Student: How does a nanobody grip a surface that mixes positively charged arginines and lysines with prolines and aromatic rings? The target is a DUF4326 domain-containing protein, or possibly one domain of it.

Target sequence: MPERIQRKRSKGWRMPEGAIYVGRPSKWGSPFVVGAVADRRYMGLVEQLVIYDRAHSVELYRDWLMNPVTCFMTGFYAMHPKLLDLTELRGHDLVCWCPLDQPCHADVLLELANGDH

Starting nanobody: EVQLAESGGGLVEPGGSLRLSCAASGRTDDIYIMGWGRQAPGKQRELVATISDDGYTEYVDSVKGRFTISRDNAKNTVYLQMNSLKPEDTAVYYCNAQNLVDGAFEPASWGQGTQVTVSS

A model of the two together, with the target as the first chain:
Amino acid sequence: MPERIQRKRSKGWRMPEGAIYVGRPSKWGSPFVVGAVADRRYMGLVEQLVIYDRAHSVELYRDWLMNPVTCFMTGFYAMHPKLLDLTELRGHDLVCWCPLDQPCHADVLLELANGDH
Amino acid sequence: EVQLAESGGGLVEPGGSLRLSCAASGRTDDIYIMGWGRQAPGKQRELVATISDDGYTEYVDSVKGRFTISRDNAKNTVYLQMNSLKPEDTAVYYCNAQNLVDGAFEPASWGQGTQVTVSS
Repeated sequence: MPERIQRKRSKGWRMPEGAIYVGRPSKWGSPFVVGAVADRRYMGLVEQLVIYDRAHSVELYRDWLMNPVTCFMTGFYAMHPKLLDLTELRGHDLVCWCPLDQPCHADVLLELANGDH
Repeated sequence: EVQLAESGGGLVEPGGSLRLSCAASGRTDDIYIMGWGRQAPGKQRELVATISDDGYTEYVDSVKGRFTISRDNAKNTVYLQMNSLKPEDTAVYYCNAQNLVDGAFEPASWGQGTQVTVSS
């Protein structure tokens, strides 16, 4: 079972063989930073969202990946999930900075990349 | 907070080169990501290039092969070498920095910008 691994800055920590880093600034990194504002654009409507905690950030990341007609602007970055090929992640442990006891966008990636097959 | 000071902008002919610099000061110990965005008149700001403190880089497709981002962690300074400049590269270029604290990214800090104009 692929799992989430917390990246550390401690001396001696090394990226596990075969694991994929999914944090910023890689293409897998979440644009939804706690404390930042995201502009949601859908069918000509614009809504400004403040991202208030980790769970909210992860929820936005999931919604963004699952609803490709919605575009988010975070700061000055425009990102579109259609450019991500989740099959690249299938079967790989995923590495990010988030503590393992906290919500993380990598949990969404694990679920979607490895689900049903 | 983090303060960012850009320099190196100017007027250049098509095909020319410029090198932008951005120095960070203030709360610099936790800066993980530094980078460059740009905003042309009448357009939304777009990402140009980013670099992490351990060397991961990303570029927007329109500048790949022409622009190179680099970073001097000891000086908390990021550079953008811009070669083969085109008129569509004309924009205000903004430096950004993003802290990583306790496994979480903080919202990016942005500089005031430096103008790059590519015109004959």

Tutor: It has to pair charges while covering nonpolar patches. Here the binder's Asp53 and Asp54 form salt bridges with the target's Arg9 and Arg7, while its Phe105 lies against the target's Arg24, Val33 and Trp97. Numbering is sequential along each chain, with no antibody scheme. Every structure and binding effect we discuss is computed, not measured. Each mutant is built on and compared with the best design so far, the parent.

Student: What happens with tyrosine 56 to isoleucine, in the binder's CDR2?

Tutor: It is predicted to strengthen binding, and becomes the parent. Both side chains rest on the target's Tyr21 and Pro25. The contacts don't reveal the advantage, though a compact aliphatic group may fit those rings better.

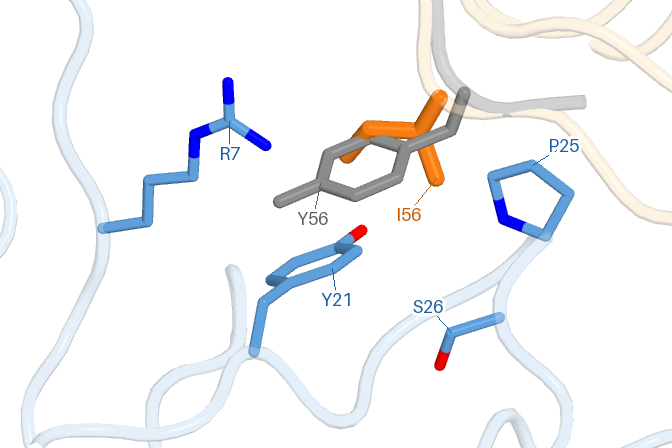
Tyrosine 56 to isoleucine near the target's Tyr21 and Pro25, with the old side chain gray, the new one orange and target residues blue. Throughout, dashed lines are the polar contacts of just the one model drawn; the text counts only contacts that most of the models share.

Student: And isoleucine 56 to phenylalanine?

Tutor: That is a predicted loss, so isoleucine stays. Phenylalanine keeps the target's Pro25 but trades Tyr21 for Ser26. Both residues are hydrophobic, which suggests that shape matters here.

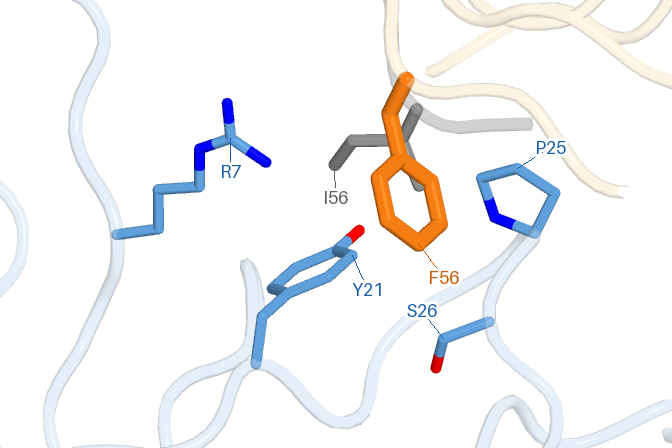
Isoleucine 56 to phenylalanine, with the target's Tyr21, Pro25 and Ser26.

Student: What about glutamate 58 to lysine in CDR2, with glycine 103 to tyrosine in CDR3?

Tutor: The mutant is predicted to bind much worse, and has no reliable placement on the target. The parent's Glu58 touches the target's Ser26 and Lys27 and hydrogen-bonds to the Lys27 backbone, while Gly103 only grazes the target. One lysine may repel the other, but this pair alone cannot establish the cause.

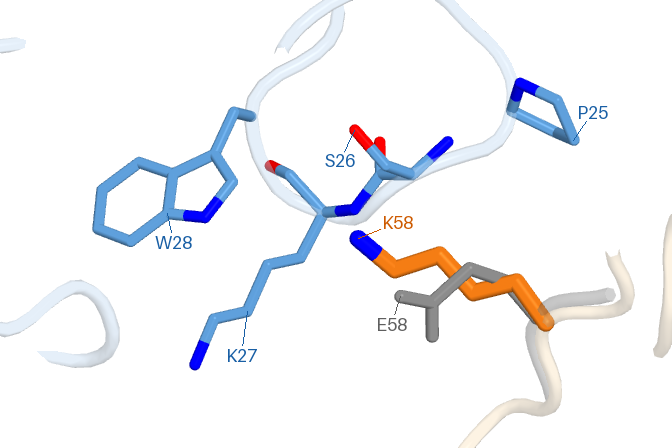
Glutamate 58 to lysine, overlaid on the parent's pose near the target's Ser26 and Lys27.

Student: Suppose we take isoleucine 56 to tyrosine and, in CDR3, glutamine 98 to isoleucine.

Tutor: A large predicted loss follows, with no trustworthy pose. The starting design docks with Tyr56, so suspicion falls on position 98. Glutamine there hydrogen-bonds to the target's Arg24, which an isoleucine side chain cannot do.

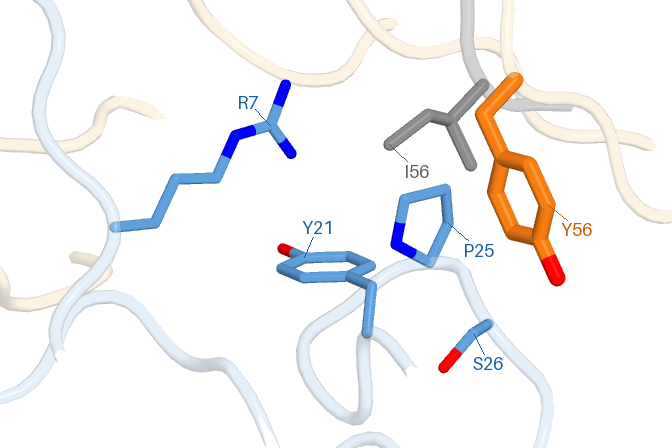
Isoleucine 56 to tyrosine, with the target's Tyr21, Pro25 and Ser26.

Student: How does aspartate 53 to leucine fare alongside phenylalanine 105 to leucine?

Tutor: It is far inferior by the score, and its docking is uncertain. The mutations remove both the charge that pairs with the target's Arg9 and the ring that covers its Arg24, Val33 and Trp97. Either could matter.

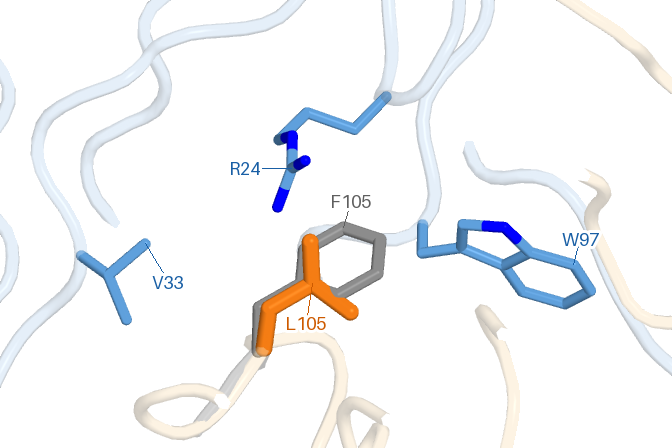
Phenylalanine 105 to leucine, with the target's Arg24, Val33 and Trp97.

Student: Within CDR2, what about isoleucine 51 to leucine and aspartate 54 to serine?

Tutor: Together they are expected to hurt badly. Position 51 goes from brushing the target's Pro25 to no lasting contact, and Ser54 only grazes Arg7, where aspartate forms a salt bridge. The binder's Tyr32 also loses its hydrogen bond to Arg7, and its Glu58 stops packing against the target's Lys27. The missing charge is a plausible cause, though it is not isolated.

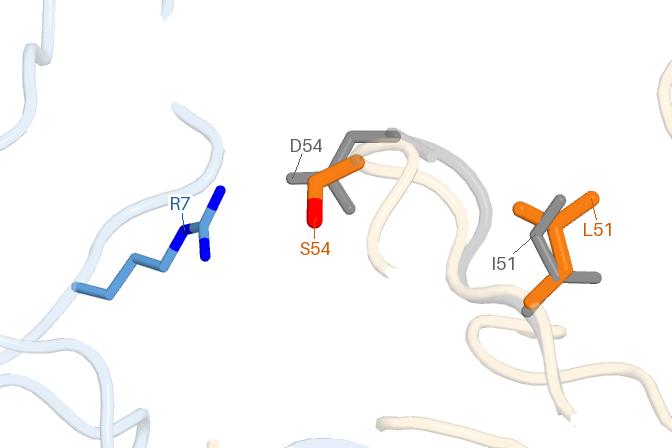
Aspartate 54 to serine and isoleucine 51 to leucine, with the target's Arg7.

Student: And tyrosine 32 to phenylalanine in CDR1, with isoleucine 56 to tyrosine?

Tutor: That is predicted to weaken binding. Phe32 keeps the target's Trp97 and reaches Arg9, but lacks the hydroxyl to bond with Arg7. Tyr56 shifts to the target's Ser26, while the binder's Glu58 loses Lys27 and its Phe105 loses Val33. Tyr56 is already unfavorable, so the hydroxyl's share is unclear.

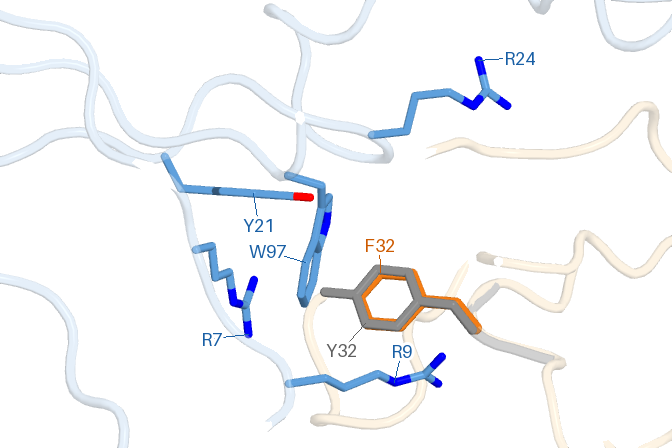
Tyrosine 32 to phenylalanine, with the target's Arg7, Arg9 and Trp97.

Student: What if tyrosine 32 to phenylalanine comes with glycine 103 to phenylalanine?

Tutor: The predicted loss is large, and no dependable pose emerges. The hydroxyl that bonds to the target's Arg7 is gone, and a ring replaces a glycine lying close to its Trp97 and Pro99. Their effects cannot be separated.

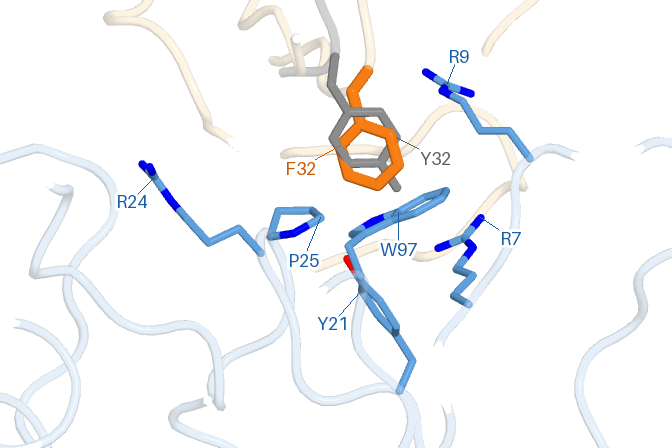
Tyrosine 32 to phenylalanine, with the target's Arg7, Arg24 and Trp97.

Student: Consider aspartate 53 to threonine with glycine 103 to aspartate.

Tutor: Predicted binding is about level, and the parent stays. Thr53 gives up the salt bridge to the target's Arg9, but Asp103 hydrogen-bonds to Gln6 and touches Pro99. The binder's Leu100 picks up Arg9, while its Gln44 leaves the target's Met73. Gains may offset losses, and that salt bridge appears dispensable in this setting.

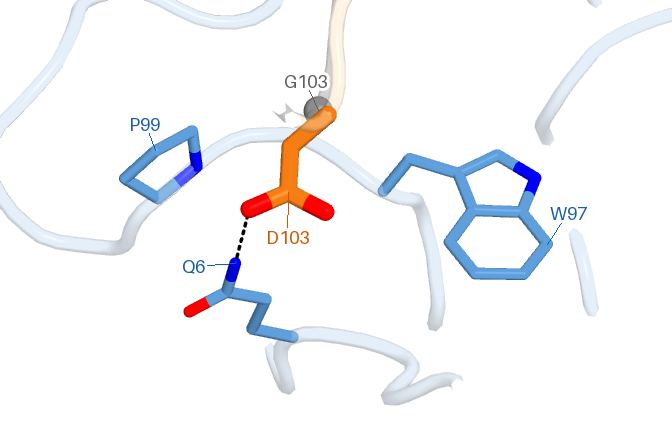
Glycine 103 to aspartate, with the target's Gln6, Trp97 and Pro99.

Student: What comes of isoleucine 51 to valine and, in CDR3, proline 107 to glycine?

Tutor: The mutant is expected to bind far worse, with no convincing pose. Ile51 hardly meets the target, whereas Pro107 sits on its Val33, Gly35 and Ala36. Glycine removes that surface and may loosen the loop, though Val51 could also disturb the binder's fold.

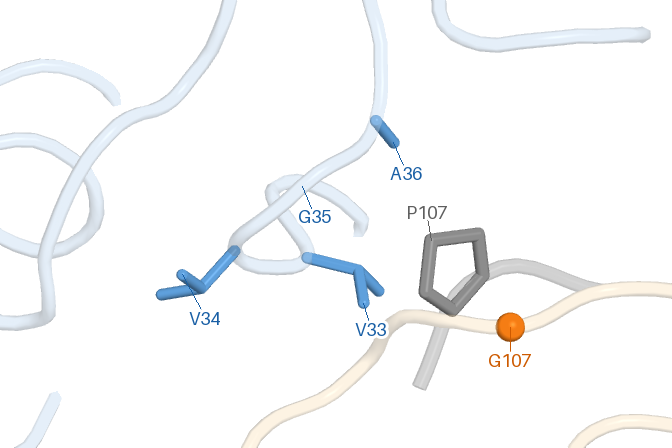
Proline 107 to glycine, overlaid on the parent's pose by the target's Val33, Gly35 and Ala36.

Student: And isoleucine 33 to valine, in CDR1?

Tutor: The prediction is essentially unchanged, so Ile33 is retained. Both residues contact the target's Arg24 and Pro25, suggesting that the extra carbon adds little.

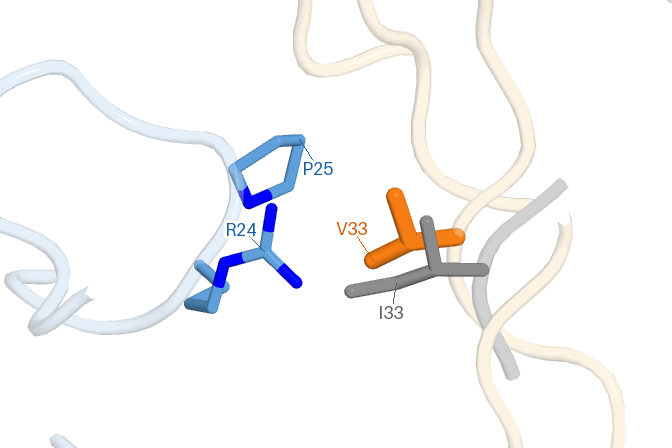
Isoleucine 33 to valine, with the target's Arg24 and Pro25.

Student: What about glutamate 58 to phenylalanine with glycine 103 to tyrosine?

Tutor: This is a predicted gain, and both mutations enter the parent. Phe58 gives up the backbone hydrogen bond but lies against the target's Lys27 and Met79. Tyr103 packs against the target's Lys8 and Trp97, where glycine offers almost nothing, and a ring suits both a lysine's hydrocarbon stem and an indole. The earlier Lys58 mutant differs only at position 58, which implicates that lysine in its poor result.

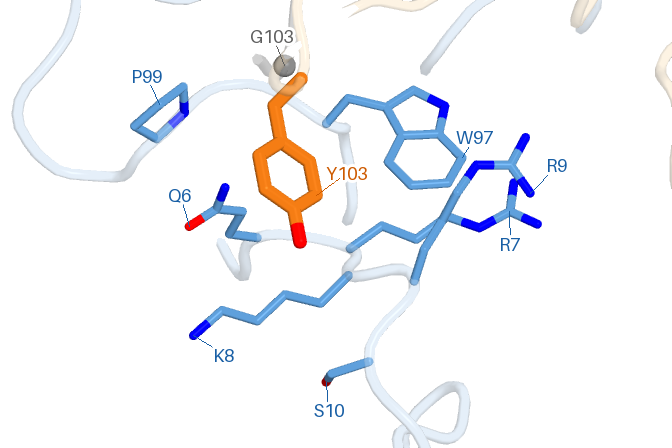
Glycine 103 to tyrosine, with the target's Lys8, Trp97 and Pro99.

Student: How about aspartate 30 to tyrosine in CDR1, with phenylalanine 58 to leucine?

Tutor: The pair is superior by the score and becomes the parent. Neither residue at position 30 makes lasting contact, and Leu58 keeps the target's Lys27 while losing Met79. The contacts don't explain the gain, and neither mutation can claim it alone.

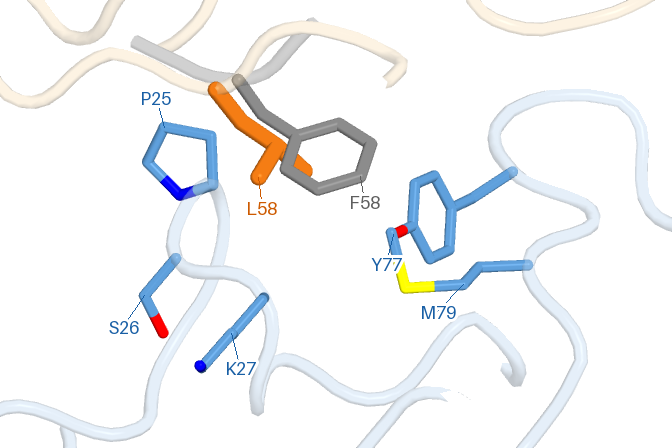
Phenylalanine 58 to leucine, with the target's Lys27 and Met79.

Student: Now tyrosine 32 to arginine, with isoleucine 56 to tyrosine?

Tutor: Predicted binding weakens sharply, and the pose becomes unreliable. The parent's Tyr32 bonds to the target's Arg7 and packs against Arg9 and Trp97. An arginine there probably meets repulsion, in addition to the cost of replacing Ile56 against the target's Tyr21 and Pro25.

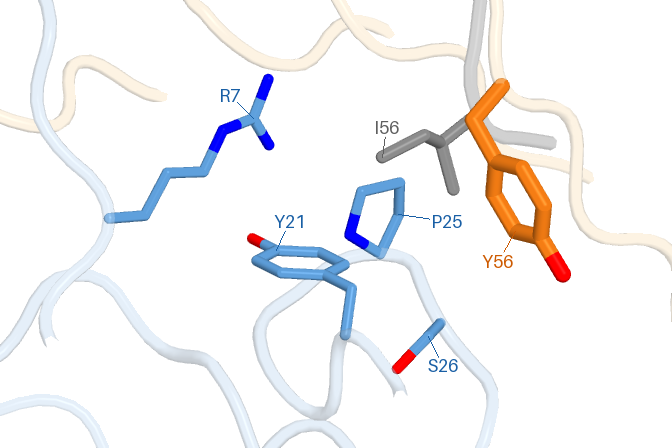
Isoleucine 56 to tyrosine, overlaid on the parent's pose near the target's Tyr21 and Pro25.

Student: And tyrosine 32 to asparagine, with threonine 50 to glycine in CDR2?

Tutor: These are expected to hurt greatly, leaving no credible docking. Asparagine can hydrogen-bond but lacks tyrosine's reach and ring, while glycine removes the side chain that now meets the target's Phe76. Lost packing at either position could be responsible.

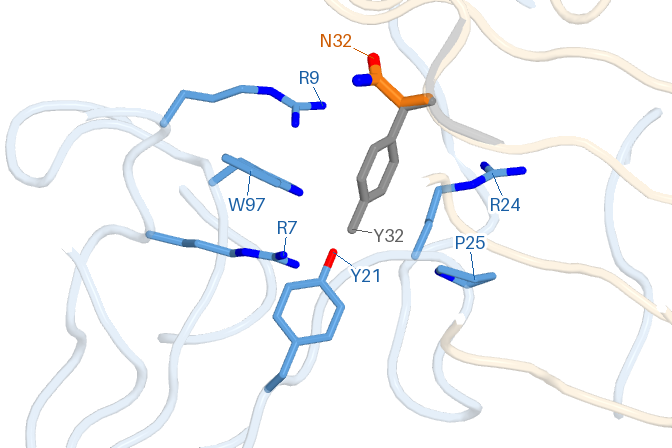
Tyrosine 32 to asparagine, overlaid on the parent's pose among the target's Arg7, Arg9 and Trp97.

Student: What of glutamine 98 to tryptophan with proline 107 to isoleucine?

Tutor: That mutant is far inferior by the score, and cannot be placed with confidence. It replaces both the amide that bonds to the target's Arg24 and the proline against its Gly35 and Ala36. As with Ile98, a lost polar partner may contribute, but added bulk or altered loop shape could too.

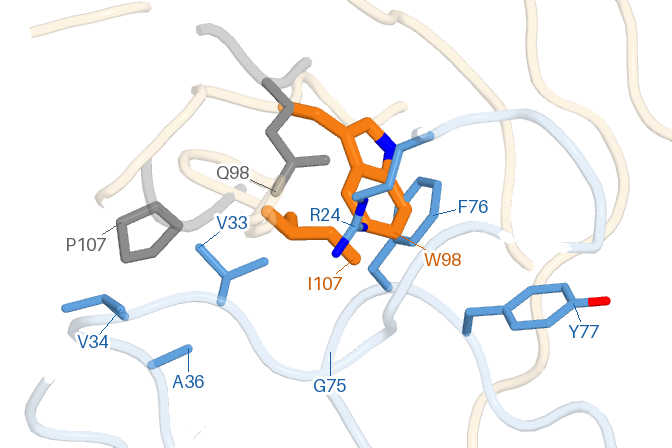
Glutamine 98 to tryptophan and proline 107 to isoleucine, overlaid on the parent's pose near the target's Arg24, Val33 and Ala36.

Student: Suppose we combine leucine 58 to glutamate and tyrosine 103 to aspartate.

Tutor: The combination is predicted to bind worse. Glu58 regains the target's Ser26 and the Lys27 backbone bond, and Asp103 bonds to Gln6. However, Tyr103's packing on the target's Lys8 and Trp97 disappears, as does its backbone hydrogen bond with Arg54. The new polar contacts apparently do not compensate, even on this basic surface.

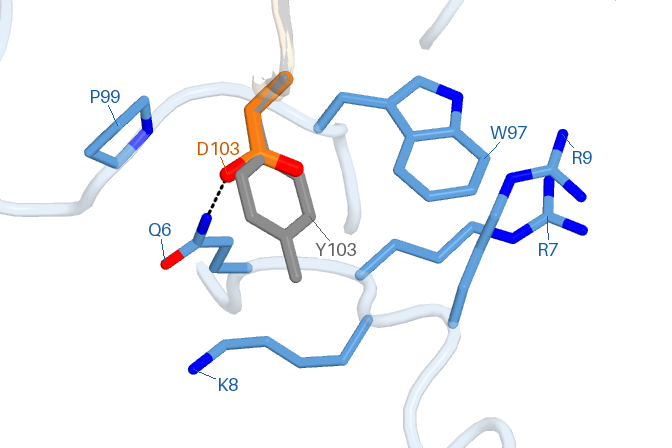
Tyrosine 103 to aspartate, with the target's Gln6, Lys8 and Trp97.

Student: What does tyrosine 103 to isoleucine do by itself?

Tutor: It brings a large predicted loss. Isoleucine touches only the target's Pro99, giving up Lys8, Trp97 and the backbone bond with Arg54. This isolates the position, and suggests that a branched hydrophobe cannot substitute for tyrosine's long, flat side chain.

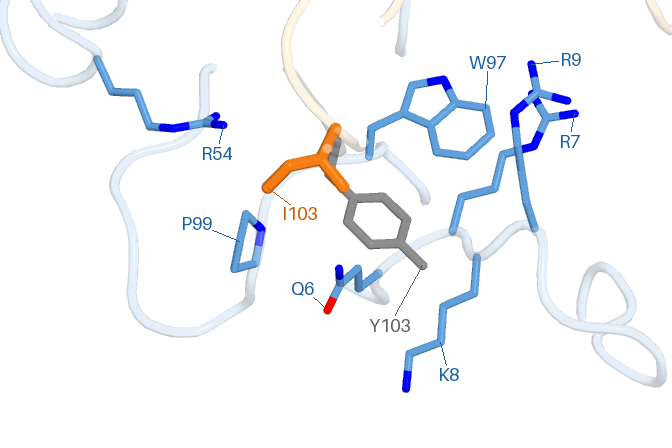
Tyrosine 103 to isoleucine, with the target's Lys8, Arg54, Trp97 and Pro99.

Student: And proline 107 to tryptophan?

Tutor: It is predicted to weaken binding, so proline stays. Tryptophan keeps the target's Ala36 and reaches Phe76, but loses Gly35. Proline's close fit or rigidity may be worth more than extra surface, consistent with the glycine and isoleucine mutants.

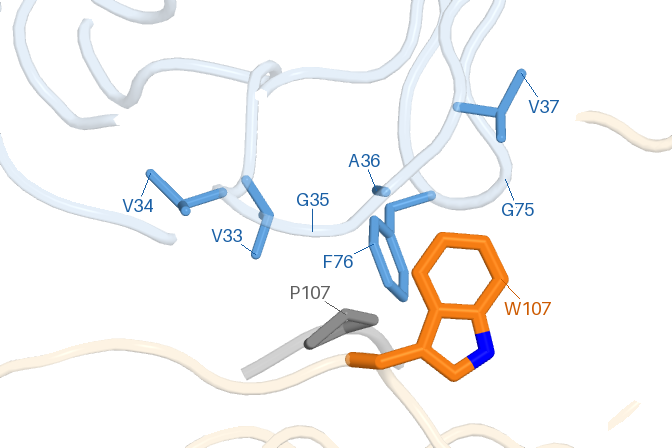
Proline 107 to tryptophan, with the target's Gly35, Ala36 and Phe76.

Student: Which design is best overall?

Tutor: It is the parent carrying Tyr30, Ile56, Leu58 and Tyr103. It is predicted to bind far better than the start, and its interface is modelled with confidence.

Final nanobody: EVQLAESGGGLVEPGGSLRLSCAASGRTDYIYIMGWGRQAPGKQRELVATISDDGITLYVDSVKGRFTISRDNAKNTVYLQMNSLKPEDTAVYYCNAQNLVDYAFEPASWGQGTQVTVSS

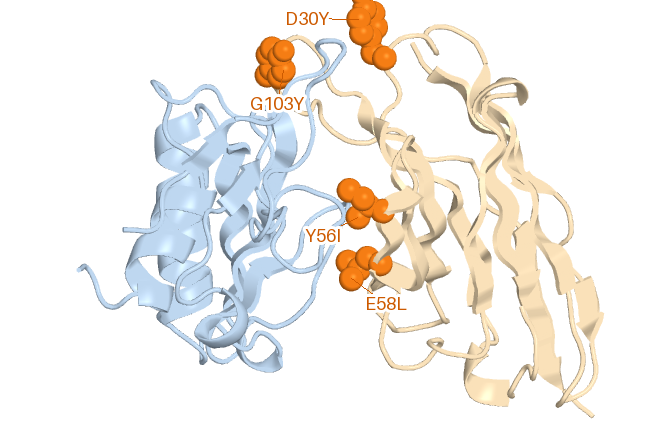
The whole final complex, with the target pale blue, the binder pale orange and the side chains that differ from the start as orange spheres.

Student: So what does this target want from a binder?

Tutor: The predictions favor nonpolar packing combined with well-placed polar partners. The clearest single-mutation evidence supports isoleucine at binder position 56 against the target's Tyr21 and Pro25, tyrosine at 103 against Lys8 and Trp97, and proline at 107 against Gly35 and Ala36. Position 33 accepts isoleucine or valine.

Paired mutations give less certain support for keeping the binder's Tyr32 and Asp54 facing the target's Arg7, its Gln98 and Phe105 facing Arg24, and a hydrophobic residue at 58 beside Lys27. Asp53 looks more negotiable, and Tyr30's role is unexplained.

The predictions argue against positive charge at binder positions 32 and 58, aromatic rings at 56, isoleucine at 103, hydrophobic replacements for Gln98 and tryptophan at 107. Although the site is basic, they give no reason to trade good packing for more acidic side chains.